# Designing a minibinder against haloacid dehalogenase

Our target is haloacid dehalogenase: MIASRITKAILVDAVHVFVRKDGSIDGQLHALLKQYPHRKILLTGADDVQMERFGLLKMPYEVFTLKHHPEKSDPAYYRKMLDHFALTSHDVVYFEHDAQAVVSARSVGIRTFHYDQDAKDLLALKEFLDMHFECESA

Our starting binder is: MSERGKSREERDRERKNRLYYIYSLRFDEYFARIRELRKEGSEEAKREEEEIKEKMKRFHREIEEAAQ

The predicted pose of the binder on its target:
Amino acid sequence: MIASRITKAILVDAVHVFVRKDGSIDGQLHALLKQYPHRKILLTGADDVQMERFGLLKMPYEVFTLKHHPEKSDPAYYRKMLDHFALTSHDVVYFEHDAQAVVSARSVGIRTFHYDQDAKDLLALKEFLDMHFECESA
Amino acid sequence: MSERGKSREERDRERKNRLYYIYSLRFDEYFARIRELRKEGSEEAKREEEEIKEKMKRFHREIEEAAQ
């Protein structure tokens, strides 16, 4: 039984995190995410051309974009995203590589892990995710 | 929704946003310390890591309760 404050979705940064610019998926990150039963939503700014170029049309998870209107650096991106899915900032956890996007998401109350795209510290990411979900156990 | 001294809903949303912003910053600090402890790898470092994880769990619960 999941309590009312249980995380409903894991928000995942797309390009540089889940997928590389060539459209290939980071296999180790994907395997990590499969360990969690939560809904996964990829967040991007990609327009239609970029969606095709980065392989975002064939992802294993739902992809959300506002096509740069606004960018992730604008907190309105995250407010519109939450409204679109009928979620509150309390319903989600997030990880993102871009520092400005991290600040933006945090400013609207989204618990956000700053994932270094170069270090790819999956252990730290797993710790972040597990911490939130262990507190949700009945 | 009106600007008549900010609605209760708006004040509550702003309060929660501040709480979760502090939450994220504190977790940055905890994860930075855990990374250093893992480089050490001693039994003492492992115990300190477990203590930090317990602090993180308590902090998480405190923030969730305060956000209600």

Everything I say about structures and binding comes from computational predictions, not from measurements.

## Candidate 1

Against the starting design, our first parent, Y to W at position 21 with S to A at position 24 is predicted to leave binding about unchanged. Binder Y21 rests on target R106 and S107, whereas W21 hydrogen-bonds to the R106 backbone and touches G109. Position 24 trades target R106 for R111. The binder shifts, and gains and losses seem to cancel. We keep the parent.

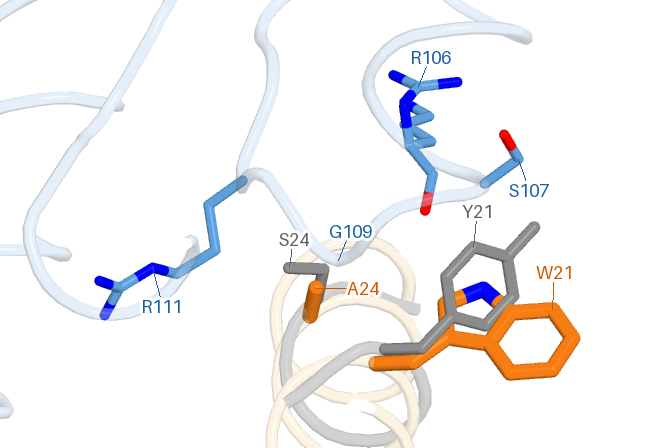
Y to W at 21 and S to A at 24 near target R106 and R111, old binder overlaid on the new pose, with old side chains gray, new ones orange and target residues blue. Each close-up shows one of several predicted models, with close polar atoms joined by dashes; the text counts only contacts that most of the models share.

## Candidate 2

F to N at position 27, D to Y at position 28: a far worse predicted binder. In the parent, F27 lies against target M131 and H132, and D28 forms a salt bridge with target R106. The candidate cannot be placed reliably, perhaps because it gives up both nonpolar packing and a charge pair.

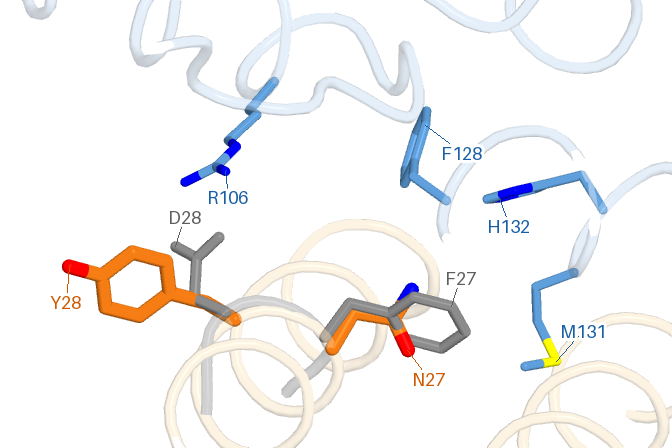
F to N at 27 and D to Y at 28, overlaid on the parent's pose, near target R106 and M131.

## Candidate 3

For F to L at position 27 with H to V at position 60, the predicted direction of binding is flat. Both positions let go of target H132. Binder L27 touches target F128 and M131, and V60 also meets M131, apparently an even trade. The parent stays.

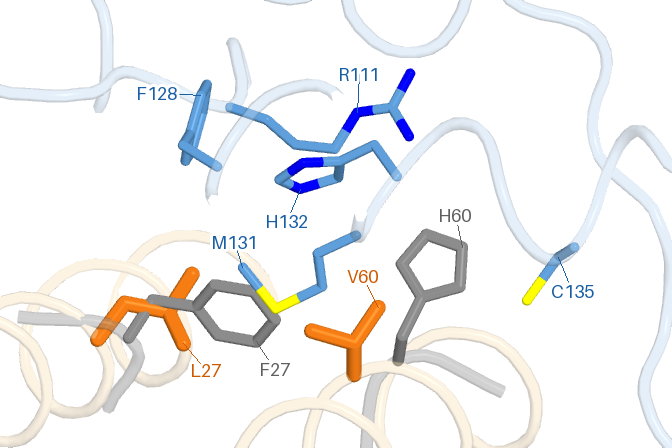
F to L at 27 and H to V at 60, near target F128, M131 and H132.

## Candidate 4

Here's the takeaway for K to L at position 53: predicted binding holds steady. The lysine pairs with target E127 and touches M131; the leucine simply leans on E127. That salt bridge looks dispensable, but we keep the parent.

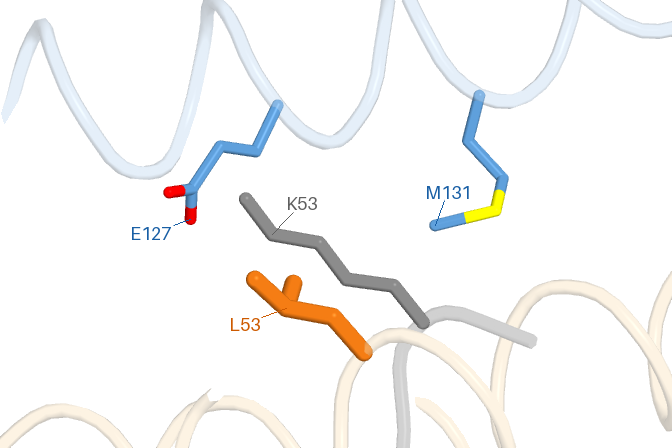
K to L at 53, near target E127 and M131.

## Candidate 5

We expect D to R at position 28 with E to R at position 65 to leave the binder holding far less tightly. No dependable pose emerges. Binder E65 has no steady partner, while D28 pairs with target R106, so repulsion between arginines is plausible, though we cannot separate the mutations.

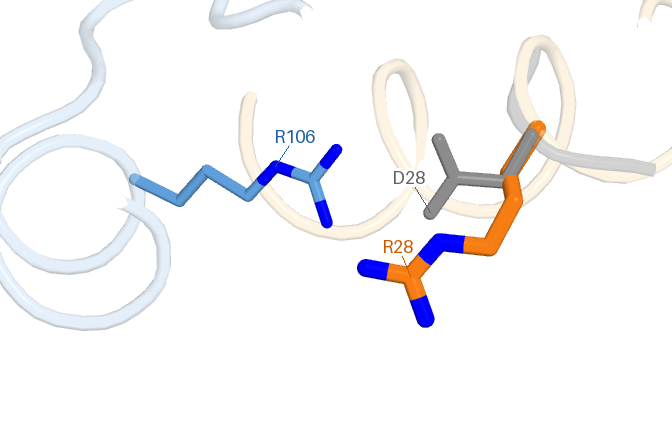
D to R at 28, overlaid on the parent's pose, near target R106.

## Candidate 6

Against the parent, F to M at position 27 is predicted to give a far better binder. Methionine keeps the contact with target M131 and drops H132, which hardly explains the gain. Perhaps a flexible, unbranched chain fits here more easily than a ring or a branched leucine. This becomes our parent.

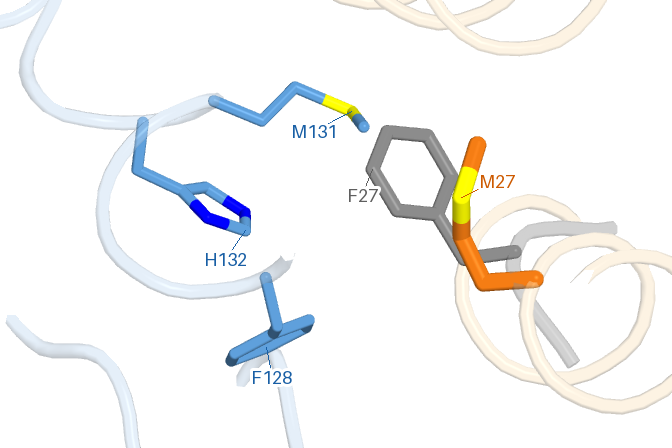
F to M at 27, near target F128, M131 and H132.

## Candidate 7

K to R at position 16, Y to I at position 21: a much worse binder in the prediction. Binder K16 touches target H90, despite the like charge of target R5 nearby; R16 finds no lasting partner. Binder Y21 lies against target R106, which I21 only grazes. Either loss could matter.

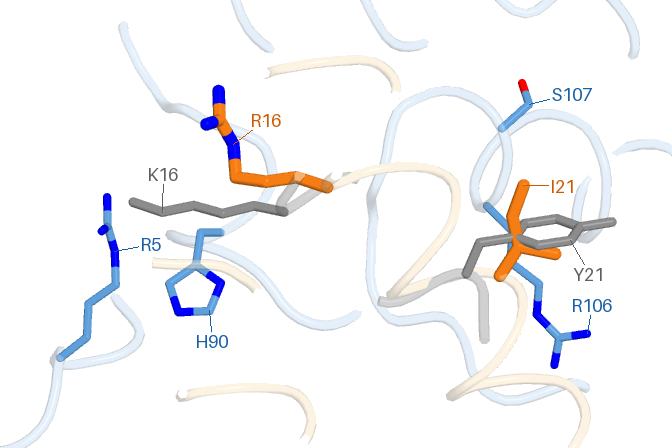
Y to I at 21 and K to R at 16, near target R5, H90 and R106.

## Candidate 8

For Y to F at positions 20 and 21, plus F to Y at position 31, predicted binding heads sharply downward. Binder F20 and F21 keep their predecessors' partners. Binder F31 sits among target F113, A124, E127 and F128, but Y31 retains only the two phenylalanines. Its hydroxyl may suit that largely nonpolar patch poorly, though the mutation isn't isolated.

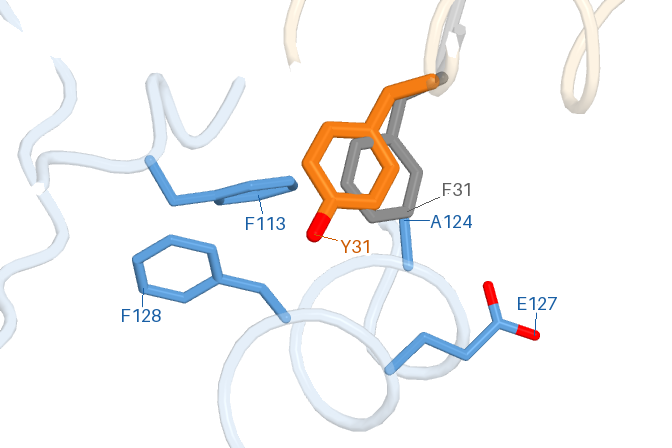
F to Y at 31, near target F113, A124, E127 and F128.

## Candidate 9

The takeaway for D to Y at position 28, on its own: predicted binding deteriorates. The salt bridge to target R106 disappears, the tyrosine settles against target F128, and the binder shifts. I infer that the new packing cannot replace the charge pair.

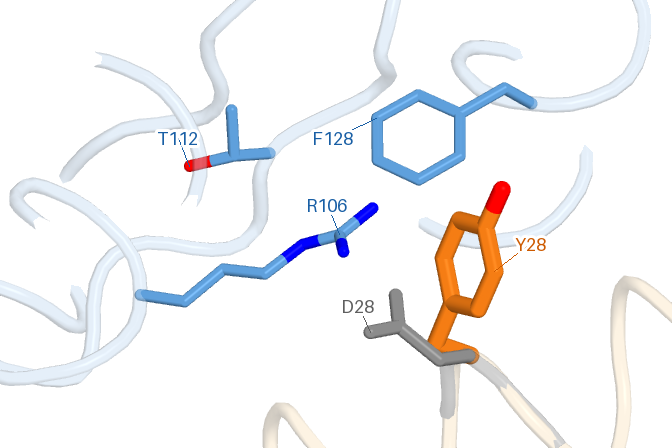
D to Y at 28, old binder overlaid on the new pose, near target R106 and F128.

## Candidate 10

R to K at position 13 with F to H at position 31 is expected to loosen binding. Position 13 only brushes target H90 either way. Binder H31 keeps target F113, A124 and F128 but loses E127. A smaller, more polar ring may fill this site less well, although both mutations could contribute.

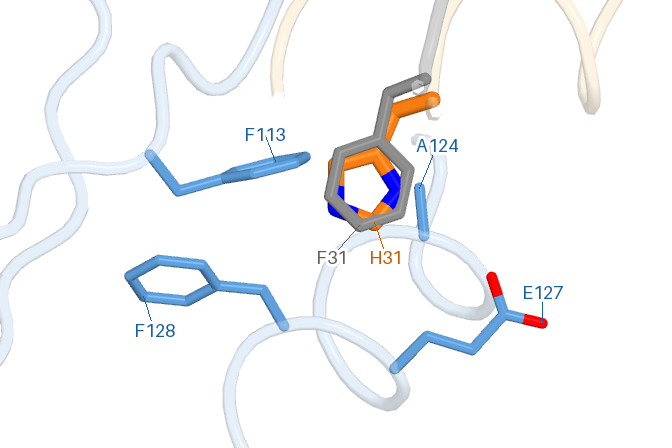
F to H at 31, near target F113, A124, E127 and F128.

## Candidate 11

Against the parent, I to V at position 63 is predicted to leave binding much the same. Neither side chain steadily touches the target. Binder Q68 loses its hydrogen bond to the backbone of target A3, apparently at little cost. The parent stays.

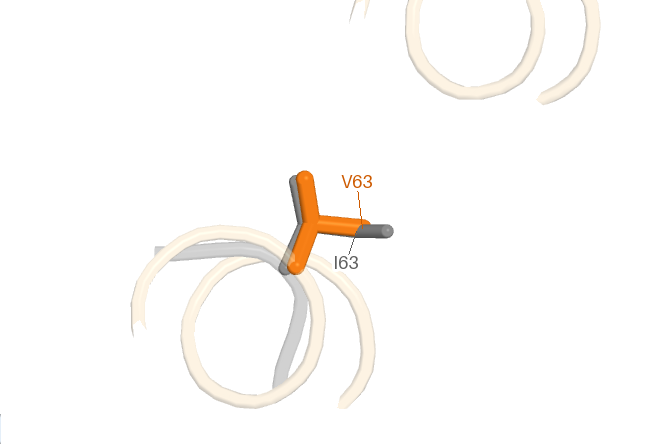
I to V at 63, with no target residue close enough to draw.

## Candidate 12

F to Y at position 31, E to D at position 64: a far poorer predicted binder. Binder Y31 again loses target A124 and E127. Binder D64 keeps its charge but loses the salt bridge to target R111, presumably because aspartate is one carbon shorter. We cannot apportion the damage.

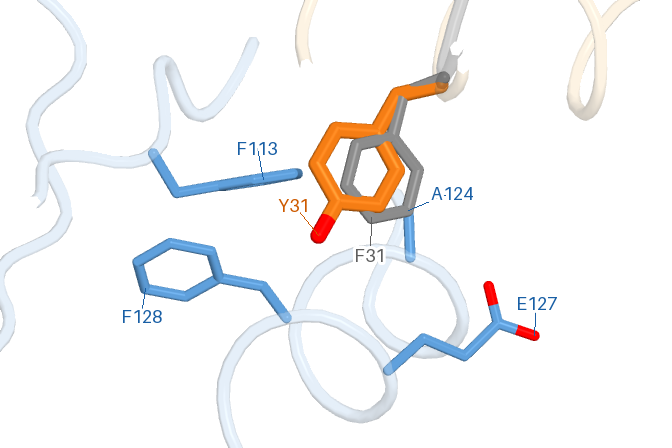
F to Y at 31, near target F113, A124, E127 and F128.

## Candidate 13

For D to Y at position 28, R to Y at position 38 and Q to A at position 68, the computed direction is steeply downward. These remove the side chains that pair with target R106, E127 and the A3 backbone, respectively, and the binder's placement becomes uncertain. The first mutation already hurts alone; the others may add to that.

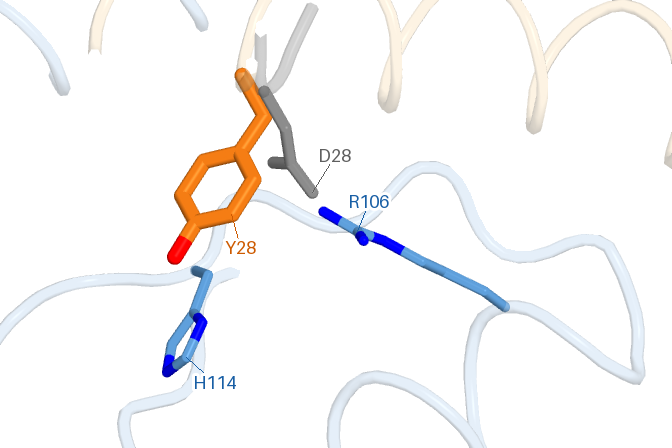
D to Y at 28, overlaid on the parent's pose, near target R106 and H114.

## Candidate 14

Here's the takeaway for Y to E at position 23 with K to L at position 53: predicted binding improves. Binder Y23 lies against target R111 and hydrogen-bonds to H132, while E23 scarcely reaches either. Binder L53 again replaces a salt bridge to target E127 with packing. These contacts don't explain the gain, though a negative charge near R111 might help. We carry both mutations forward.

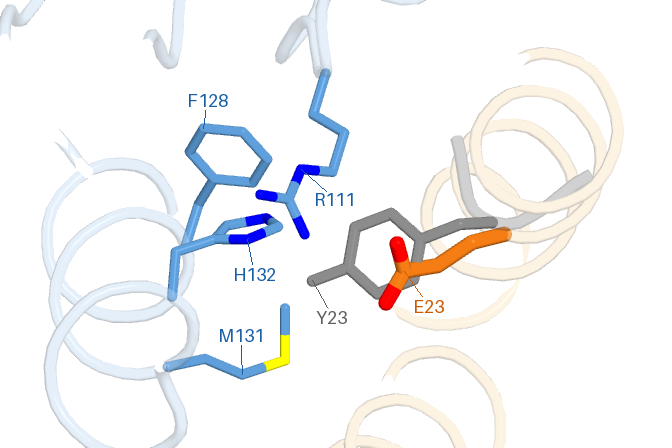
Y to E at 23, near target R111 and H132.

## Candidate 15

We expect R to M at position 38, R to P at position 61 and E to Q at position 64 to leave binding far weaker. There is no trustworthy pose to inspect. The salt bridges from binder R38 to target E127 and from binder E64 to target R111 can no longer form, and proline may disrupt the binder's second helix.

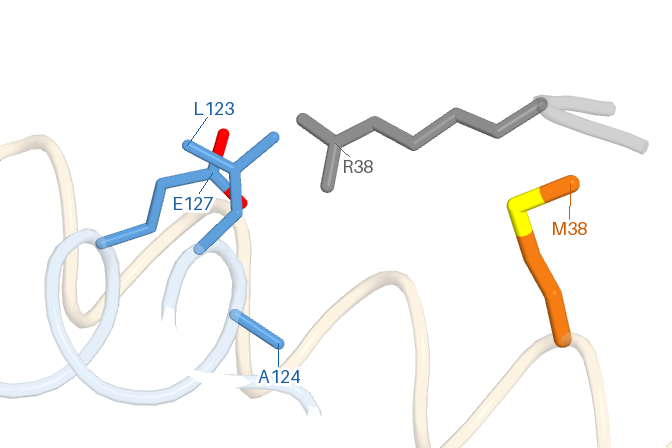
R to M at 38, overlaid on the parent's pose, near target L123 and E127.

## Candidate 16

Against the parent, N to T at position 17, I to L at position 34 and E to A at position 65 are predicted to make a better binder. Position 17 trades a hydrogen bond to target H90 for contact with V108, keeping G109. Binder L34 now just grazes target E127, and position 65 still has no steady partner. Leucine and alanine favor helices, which may help, but no single mutation earns the credit. All three enter the parent.

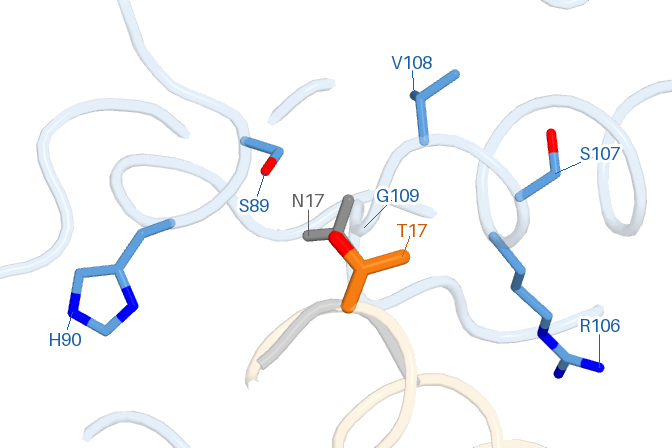
N to T at 17, near target H90, V108 and G109.

## Candidate 17

M to R at position 27, Q to R at position 68: essentially no change in predicted binding. Binder R27 leaves target M131 for F128 and hydrogen-bonds to the T112 backbone, while binder R68 gains a bond to the backbone of target A3. Repulsion between R27 and target R106 may offset these gains. We keep the parent.

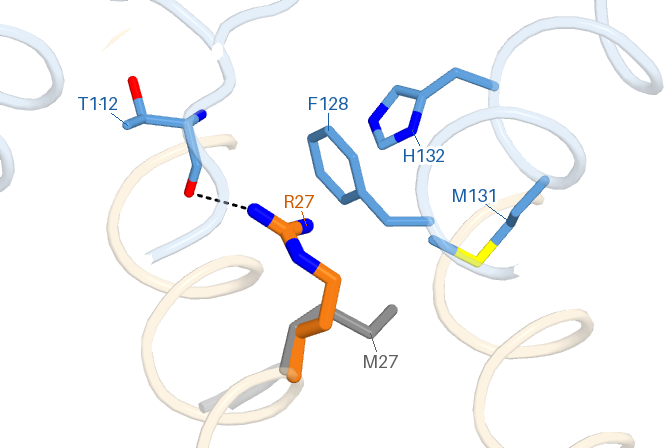
M to R at 27, near target T112, F128 and M131.

## Candidate 18

For R to H at position 35, predicted binding stays level. Both side chains only skim target D121, so this position probably contributes little. The parent stays.

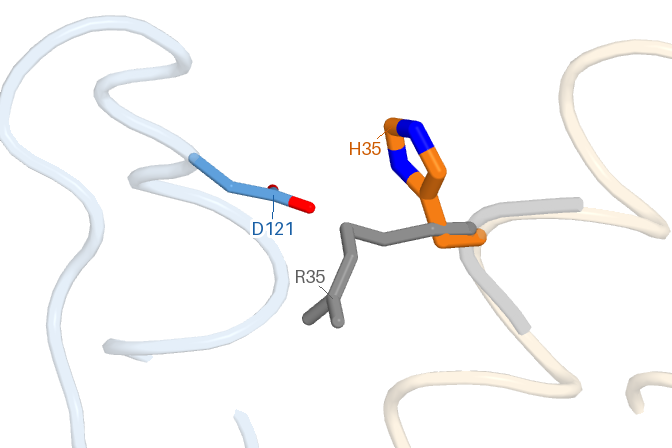
R to H at 35, near target D121.

## What this target wants

Our best design is candidate 16, predicted to bind far better than the start. It carries T17, E23, M27, L34, L53 and A65: MSERGKSREERDRERKTRLYYIESLRMDEYFARLRELRKEGSEEAKREEEEILEKMKRFHREIEAAAQ

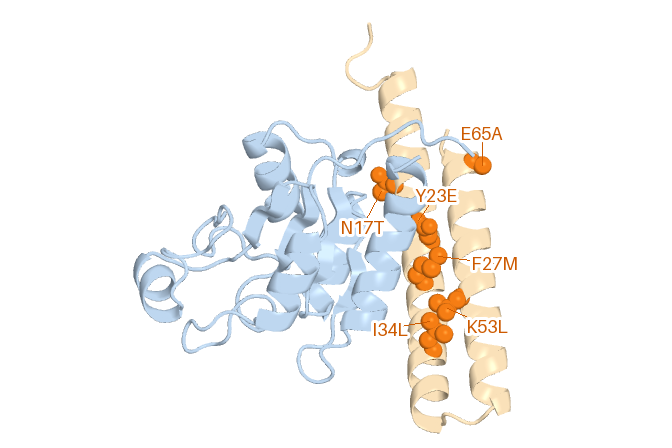
The final complex, target pale blue and binder pale orange, with side chains that differ from the start as orange spheres.

So what do the predictions favor? On the binder's first helix, the clearest evidence supports methionine at 27, against target M131, and aspartate at 28, paired with target R106. Arginine, also long and flexible, appears tolerated at 27.

From combined mutations, and so less firmly, they favor phenylalanine at 31 against target F113 and F128, an aromatic ring at 21 beside target R106, arginine at 38 for target E127, and glutamate at 64 for target R111 and R5. The modelled interface also sets binder T17 on target V108, Y20 on target H90, H60 on target M131 and H132, and R61 opposite target E134.

The predictions warn against losing the negative charge at 28 and, more tentatively, against polar rings at 31, isoleucine at 21, a shorter or neutral side chain at 64, and proline within the second helix.